Client: The target is bacterial shikimate kinase: MNVVLVGYRGTGKSAVANRIARRLNLRKISLDDAIVRTAGKSIPEIVETDGWPAFRDLEESVVQRFTDQDGLVIDCGGGVIERDANHARLKQAGPVIWLTASVTTIARRIGSDTQRPSLTGAQSFVDEIADVLQRRNPRYQSVSDFEVCTDDATAAQVADAVVTWLVEAGHVPAS

The starting minibinder is: MSEFNRLYRQLYRAAKADDPEKAAAALEAMKEAVKKGGSSDEIEAVSYFEALGNFRKEDLDGSDD

Modelled complex:
């Protein structure tokens, strides 16, 4: 089986993915890392040299490659849902989990992770996050089977909620 | 090439040249450009570079998620 995680940056997706992988004895894969390894370039460099369509083409190829496999927790980039071609592949790979957080929580986590806590209160930064989420949330919703908010939860608590749902939904045997 | 893509290249080249004033100027122009109707990718890119802050060449070396 695979477990697919979608959601914007700053929702704790990578940490939750690691915990689910350990709990279920699955291998965690980062699609953004796979894009970088395939291209031999960083994502900013891919965009600078080849543009956004080339980055999205690489993303599609990586999605296809790993969704054809089994035994994975697939940690998707925040924009994986931008191309409709990825929707069916993600849904066919396994249960899709949407990690959410409030705009304020996302801003705080990004500011903390980059050691720029003043961004948490910067209105233009908050507005940019809200704008991207407003555009992307319908697409996250359309592919997801389960939504979990991470605002006031540890990565362990979120992973526990996801595993509980996977058992209830019949994807994982009851222990 | 679009105005945003041209500014993105200016930012990237300024960061590679360790020119933080030029990189900051390019970022400010990118912020103005997305106010006129940027895509979600363009807005996310602005947000990403705001969070990086220093625009150093190691910031561009595949450490982004």
């Amino acid at each position: 089986m695979n477990v697919v995680l979608v959601g914007y940056r700053g929702t704790g997706k990578s940490a939750v993915a690691n915990r689910i992988a350990r709990r279920l004895n699955l291998r965690k894969i980062s699609l953004d890392d796979a894009i970088v390894r395939t291209a031999g370039k960083s994502i900013p460099e891919i965009v600078e040299t080849d543009g956004w369509p080339a980055f999205r083409d690489l993303e599609e190829s990586v999605v296809q490659r790993f969704t054809d496999q089994d035994g994975l927790v697939i940690d998707c980039g925040g924009g994986v849902i931008e191309r409709d071609a990825n929707h069916a592949r993600l849904k066919q790979a396994g249960p899709v989990i949407w990690l959410t957080a409030s705009v304020t929580t996302i801003a705080r986590r990004i500011g903390s992770d980059t050691q720029r806590p003043s961004l948490t209160g910067a209105q233009s930064f908050v507005d940019e996050i809200a704008d991207v989420l407003q555009r992307r949330n319908p697409r996250y919703q359309s592919v997801s089977d389960f939504e979990v908010c991470t605002d006031d939860a540890t990565a362990a608590q979120v992973a526990d909620a996801v595993v509980t749902w996977l058992v209830e939904a019949g994807h994982v045997p009851a222990s | 090439m679009s105005e945003f893509n041209r500014l993105y290249r200016q930012l990237y080249r300024a960061a590679k040249a360790d020119d933080p004033e030029k990189a900051a100027a390019a970022l400010e122009a990118m912020k103005e450009a997305v106010k006129k109707g940027g895509s979600s990718d363009e807005i996310e890119a602005v947000s990403y570079f705001e969070a990086l802050g220093n625009f150093r060449k190691e910031d561009l070396d595949g450490s982004d998620d």

Consultant: Every structure and binding outcome here is a computed prediction, with no measurement behind it.

Client: What does Y12H+D41W+E50N+D64S do?

Consultant: Binder Y12 rests on target P44, E45 and E48, E50 rests on target F125, and D64 grazes target I43 and P44. Binder D41 lies against target W52 and forms salt bridges with R56 and R136. The set is predicted to impair binding severely, leaving no reliable pose. Losing the aspartate's charge pairing could contribute, but no replacement is isolated.

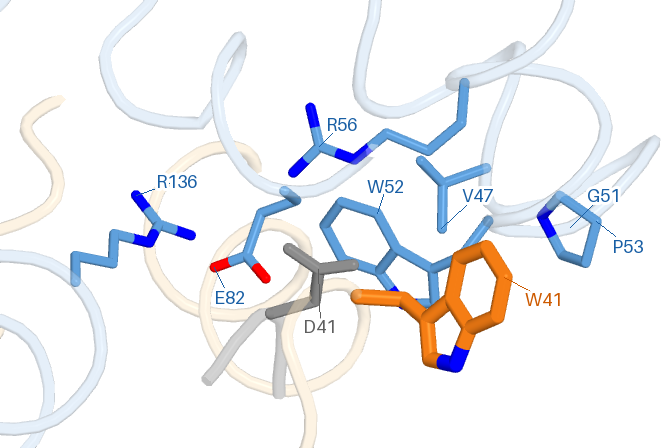
D41W near target W52, R56, E82 and R136, with the old side chain gray, the new one orange and target residues blue. Here and below, any dashes link polar atoms that lie close in one sampled model; the text follows the consensus of the predictions, so the two can differ.

Client: And A51S+L52Q+G53A+D64A, again on the start?

Consultant: The binder's A51 backbone hydrogen-bonds to target T114, L52 and G53 brush target R116, and D64 skims target I43 and P44. The modelled interaction gets far weaker. No dependable pose emerges, and those few contacts don't explain why.

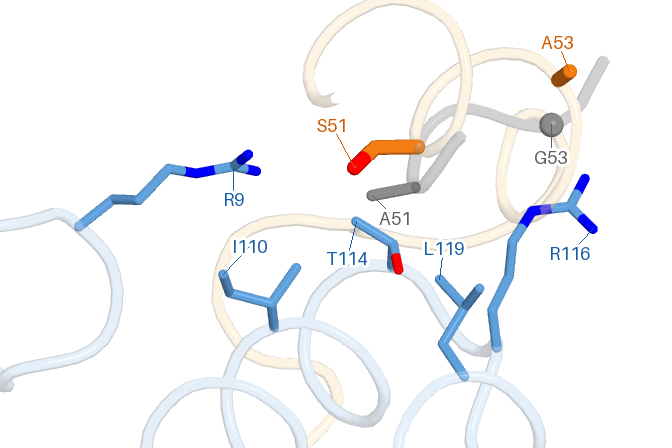
A51S+G53A near target R9, T114 and R116.

Client: What about D41N+Y48V+A51G+L60A?

Consultant: Binder D41 pairs with target R56 and R136, Y48 leans on target P44, and the A51 and L60 backbones bond to target T114 and S42. This design is predicted to diminish binding sharply and cannot be placed reliably. Lost charge and aromatic surface are plausible causes. The start remains the incumbent.

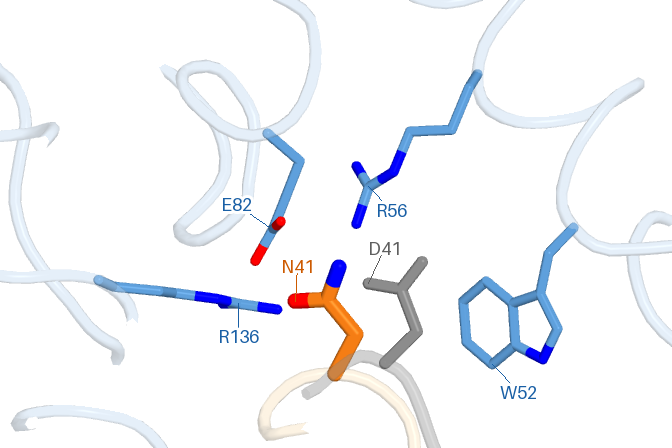
D41N among target W52, R56, E82 and R136.

Client: How does N54D fare?

Consultant: Binder N54, in a loop, only grazes target R116. The replacement is predicted to improve binding and joins the incumbent. The aspartate's contact is just as marginal, while binder Y48 gains packing against target R9. Attraction to the positive R116 may help even without a salt bridge.

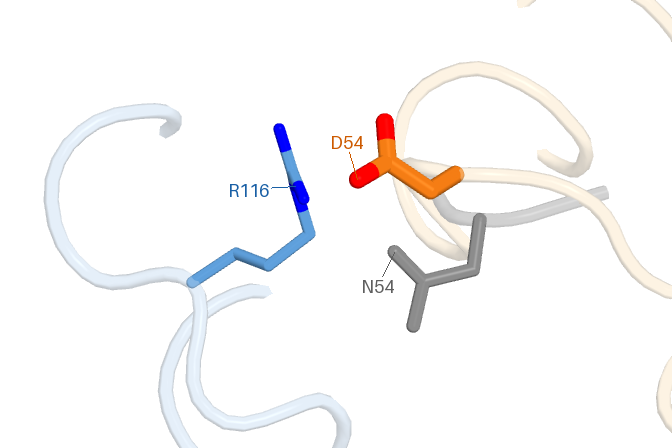
N54D beside target R116.

Client: What happens with I43K+A51D?

Consultant: Both sit on binder helix 3, where I43 lies against target E128, D131 and V132, and A51 against target T114. The modelled interaction gets much weaker, with no trustworthy pose. Charges are costly to strip of water, which may matter at these packed positions.

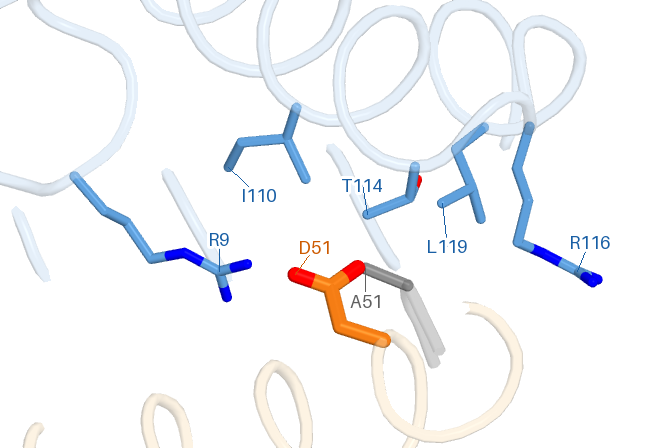
A51D near target R9, I110 and T114.

Client: And S39T?

Consultant: Binder loop residue S39 has only glancing contact with target R135. Predicted binding is essentially unchanged, so the incumbent stays. Threonine makes the same faint contact, and its extra methyl apparently adds little.

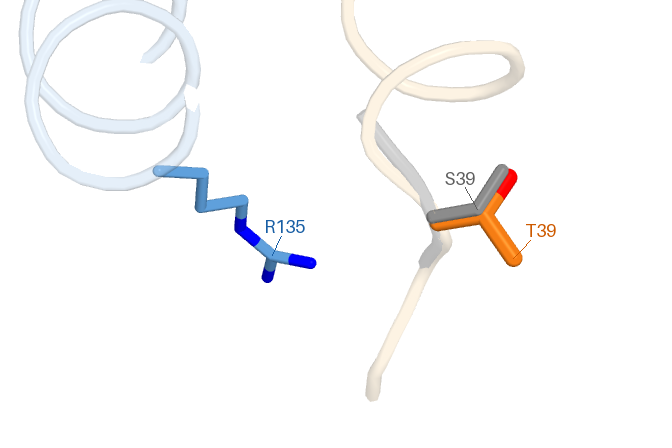
S39T beside target R135.

Client: What about S39P+V46Y?

Consultant: Binder S39 skims target R135, and V46 on helix 3 skims target E128. The pair is predicted to impair binding greatly, and no credible pose results. Proline might distort the turn into the helix, or tyrosine might crowd the interface, but the contacts don't settle it.

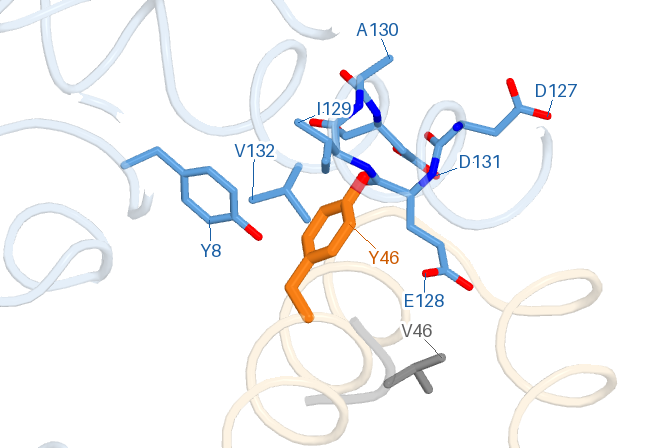
V46Y near target E128, D131 and V132.

Client: How does S47V+Y48F compare?

Consultant: On binder helix 3, S47 meets target F125 and Y48 meets target R9. The modelled interaction gets stronger, and both replacements carry forward. V47 reaches target F125, E128 and I129, while F48 settles on target P44. Binder E44 switches its salt bridge from target R136 to R9 and gains a hydrogen bond to target Y8. Valine plausibly suits the largely nonpolar patch better than serine, though either replacement could be responsible.

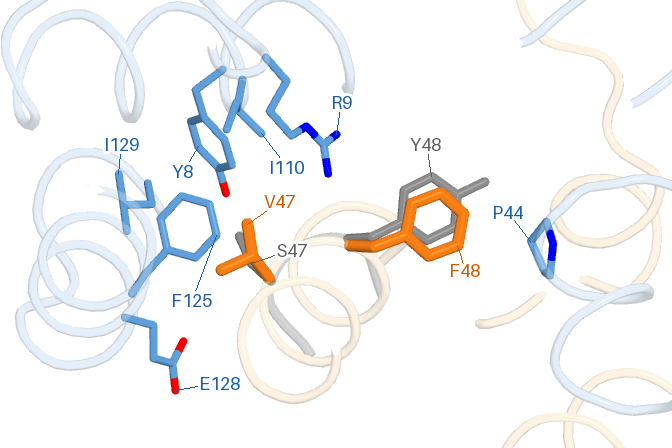
S47V+Y48F with target R9, P44, F125, E128 and I129.

Client: Then what does V47A do?

Consultant: Binder V47 spans target F125, E128 and I129. Trimming it is predicted to diminish binding, so valine stays. Alanine keeps only F125, and binder I43 loses target D131 and R135. Despite some new contacts nearby, valine's bulk seems useful for filling this patch.

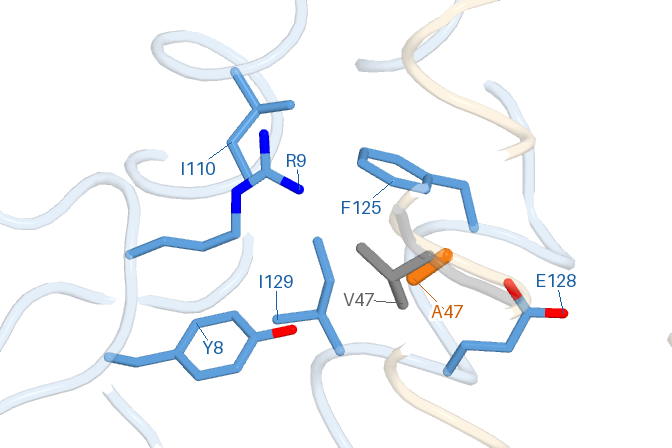
V47A facing target F125, E128 and I129.

Client: And D41S+L60M?

Consultant: Binder D41 bridges target R56 and R136 beside W52, and the L60 backbone bonds to target S42. The modelled interaction gets far weaker, without a convincing pose. Serine cannot form salt bridges, a likely cause, although L60M may share the blame.

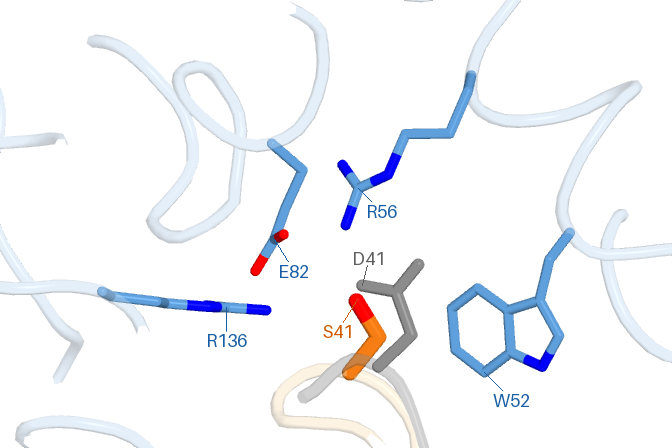
D41S among target W52, R56, E82 and R136.

Client: What comes of A51S+G53P+D64I+D65N?

Consultant: The binder's A51 backbone bonds to target T114 and G53 brushes target R116, while D64 and D65 at the tail have no lasting contact. The set is predicted to boost binding and becomes the incumbent. S51 adds packing on target F125, P53 rests on target R116, and I64 nestles against target P44, V47 and W52. N65 hydrogen-bonds to target D32, R56 and E59 and the G78 and G79 backbone, and binder S63 also bonds to target D32. Shedding two negative charges may let the tail settle among acidic and nonpolar residues, but the credit belongs to the set.

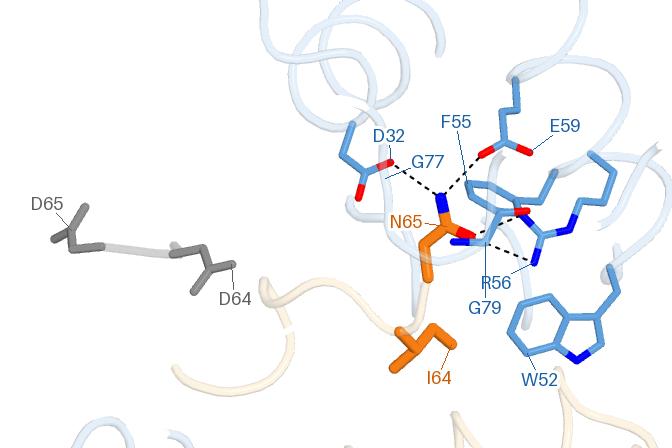
D64I+D65N with target D32, W52, R56, E59 and G79.

Client: What about D41Q+S51G+P53F+S63L?

Consultant: In the incumbent, D41 pairs with target R56, S51 meets target T114 and F125, P53 meets target R116, and S63 bonds to target D32. This design is predicted to diminish binding drastically, and its placement is uncertain. Several contacts are at risk together, and glycine may also loosen the helix.

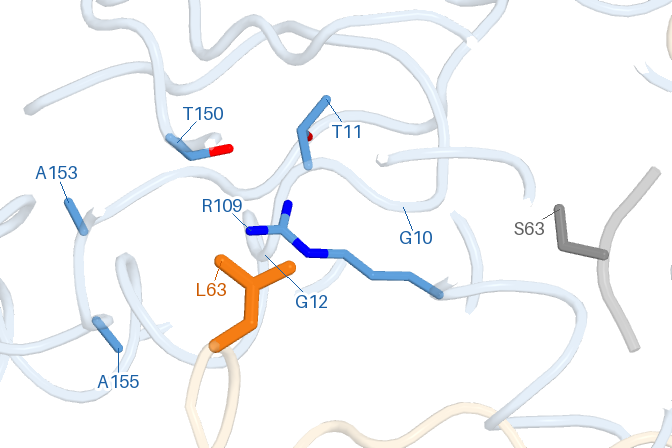
S63L with target G10, T11, G12 and R109.

Client: And L60I?

Consultant: Binder L60, in a loop, lightly touches target S42 and P44. The modelled interaction holds about level, so leucine stays. Isoleucine only grazes P44, and gains and losses elsewhere appear to cancel.

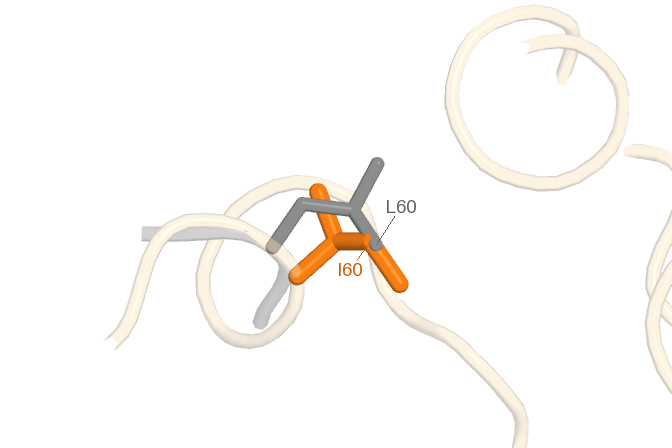
L60I, with no target residue near enough to draw.

Client: What does E44M do?

Consultant: Binder E44, on helix 3, packs against and hydrogen-bonds to target Y8, and forms a salt bridge with target R9. Methionine is predicted to impair binding and is dropped. It contacts target Y8 and V132 but makes neither polar interaction, suggesting that packing alone is insufficient here.

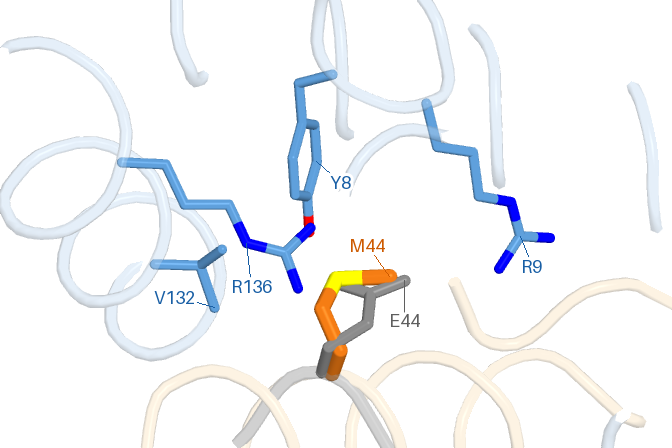
E44M among target Y8, R9, V132 and R136.

Client: And E44D?

Consultant: This shortens the same binder glutamate that engages target Y8 and R9. Predicted binding stays about the same, and the incumbent stands. Aspartate keeps the hydrogen bond and salt bridge and also touches target V132, so a shorter chain seems tolerable when its polar contacts survive.

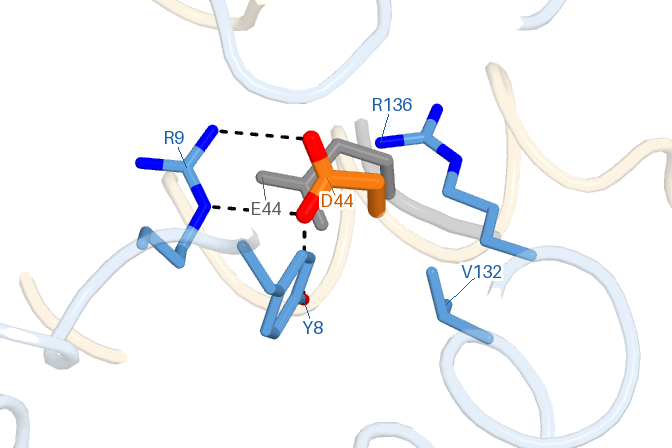
E44D among target Y8, R9, V132 and R136.

Client: How about N5Q+E44Q?

Consultant: Binder N5, on helix 1, has no stable contact, while E44 engages target Y8 and R9. The pair is predicted to improve binding and is kept. The longer Q5 reaches the backbone of target V47 with a hydrogen bond. Q44 gives up the salt bridge but retains the bond to target Y8, and binder S51 gains one to target R9. Hydrogen bonding may matter more than charge at position 44, although Q5 could account for the gain.

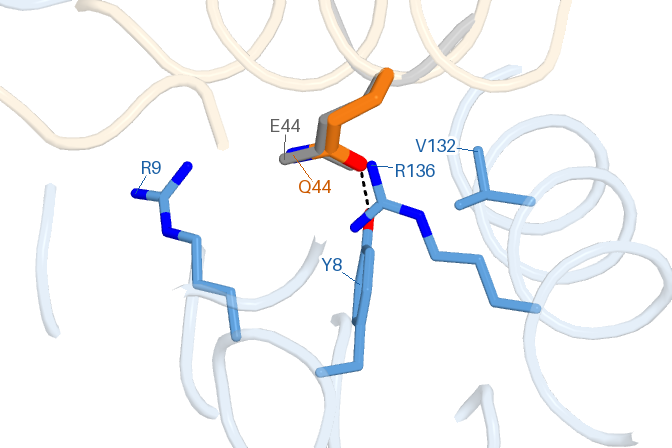
E44Q among target Y8, R9, V132 and R136.

Client: Which design is best overall?

Consultant: The incumbent, carrying N5Q+E44Q+S47V+Y48F+A51S+G53P+N54D+D64I+D65N. Its modelled interaction is far stronger than the start's, and its interface is predicted with confidence.

Its sequence is: MSEFQRLYRQLYRAAKADDPEKAAAALEAMKEAVKKGGSSDEIQAVVFFESLPDFRKEDLDGSIN

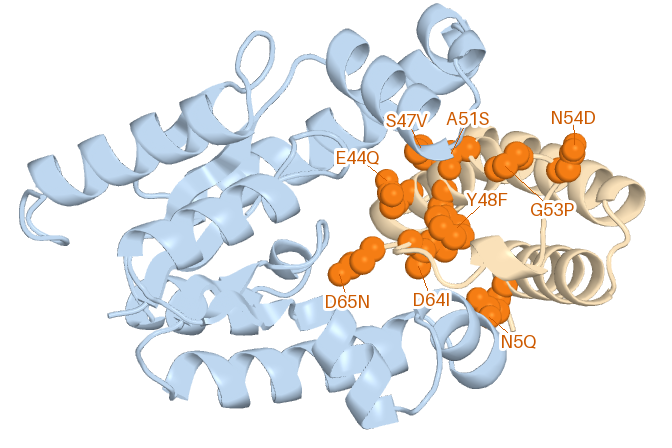
The whole complex, with the target pale blue, the binder pale orange and side chains differing from the start as orange spheres.

Client: What does this target want from a binder?

Consultant: On binder helix 3, the predictions favor aspartate at 41 for target R56 and R136, a hydrogen-bonding side chain at 44 for target Y8, and branched nonpolar residues at 43 and 47 along the target's F125 to R135 stretch. On helix 1, binder Y8 and Y12 lay aromatic rings over the target's P44 to E48 segment, with Q5, R9 and R13 adding polar contacts.

Beyond helix 3, they favor aspartate at 54 near target R116 and, as part of a set with S51 and P53, a tail with a hydrophobic residue at 64 and a neutral amide at 65.

They disfavor alanine at 47 and methionine at 44, while conservative swaps at 39 and 60 make little difference. Replacing D41, charging 43 and 51, or combining proline at 39 with tyrosine at 46 also looks risky, though that evidence comes only from combined replacements.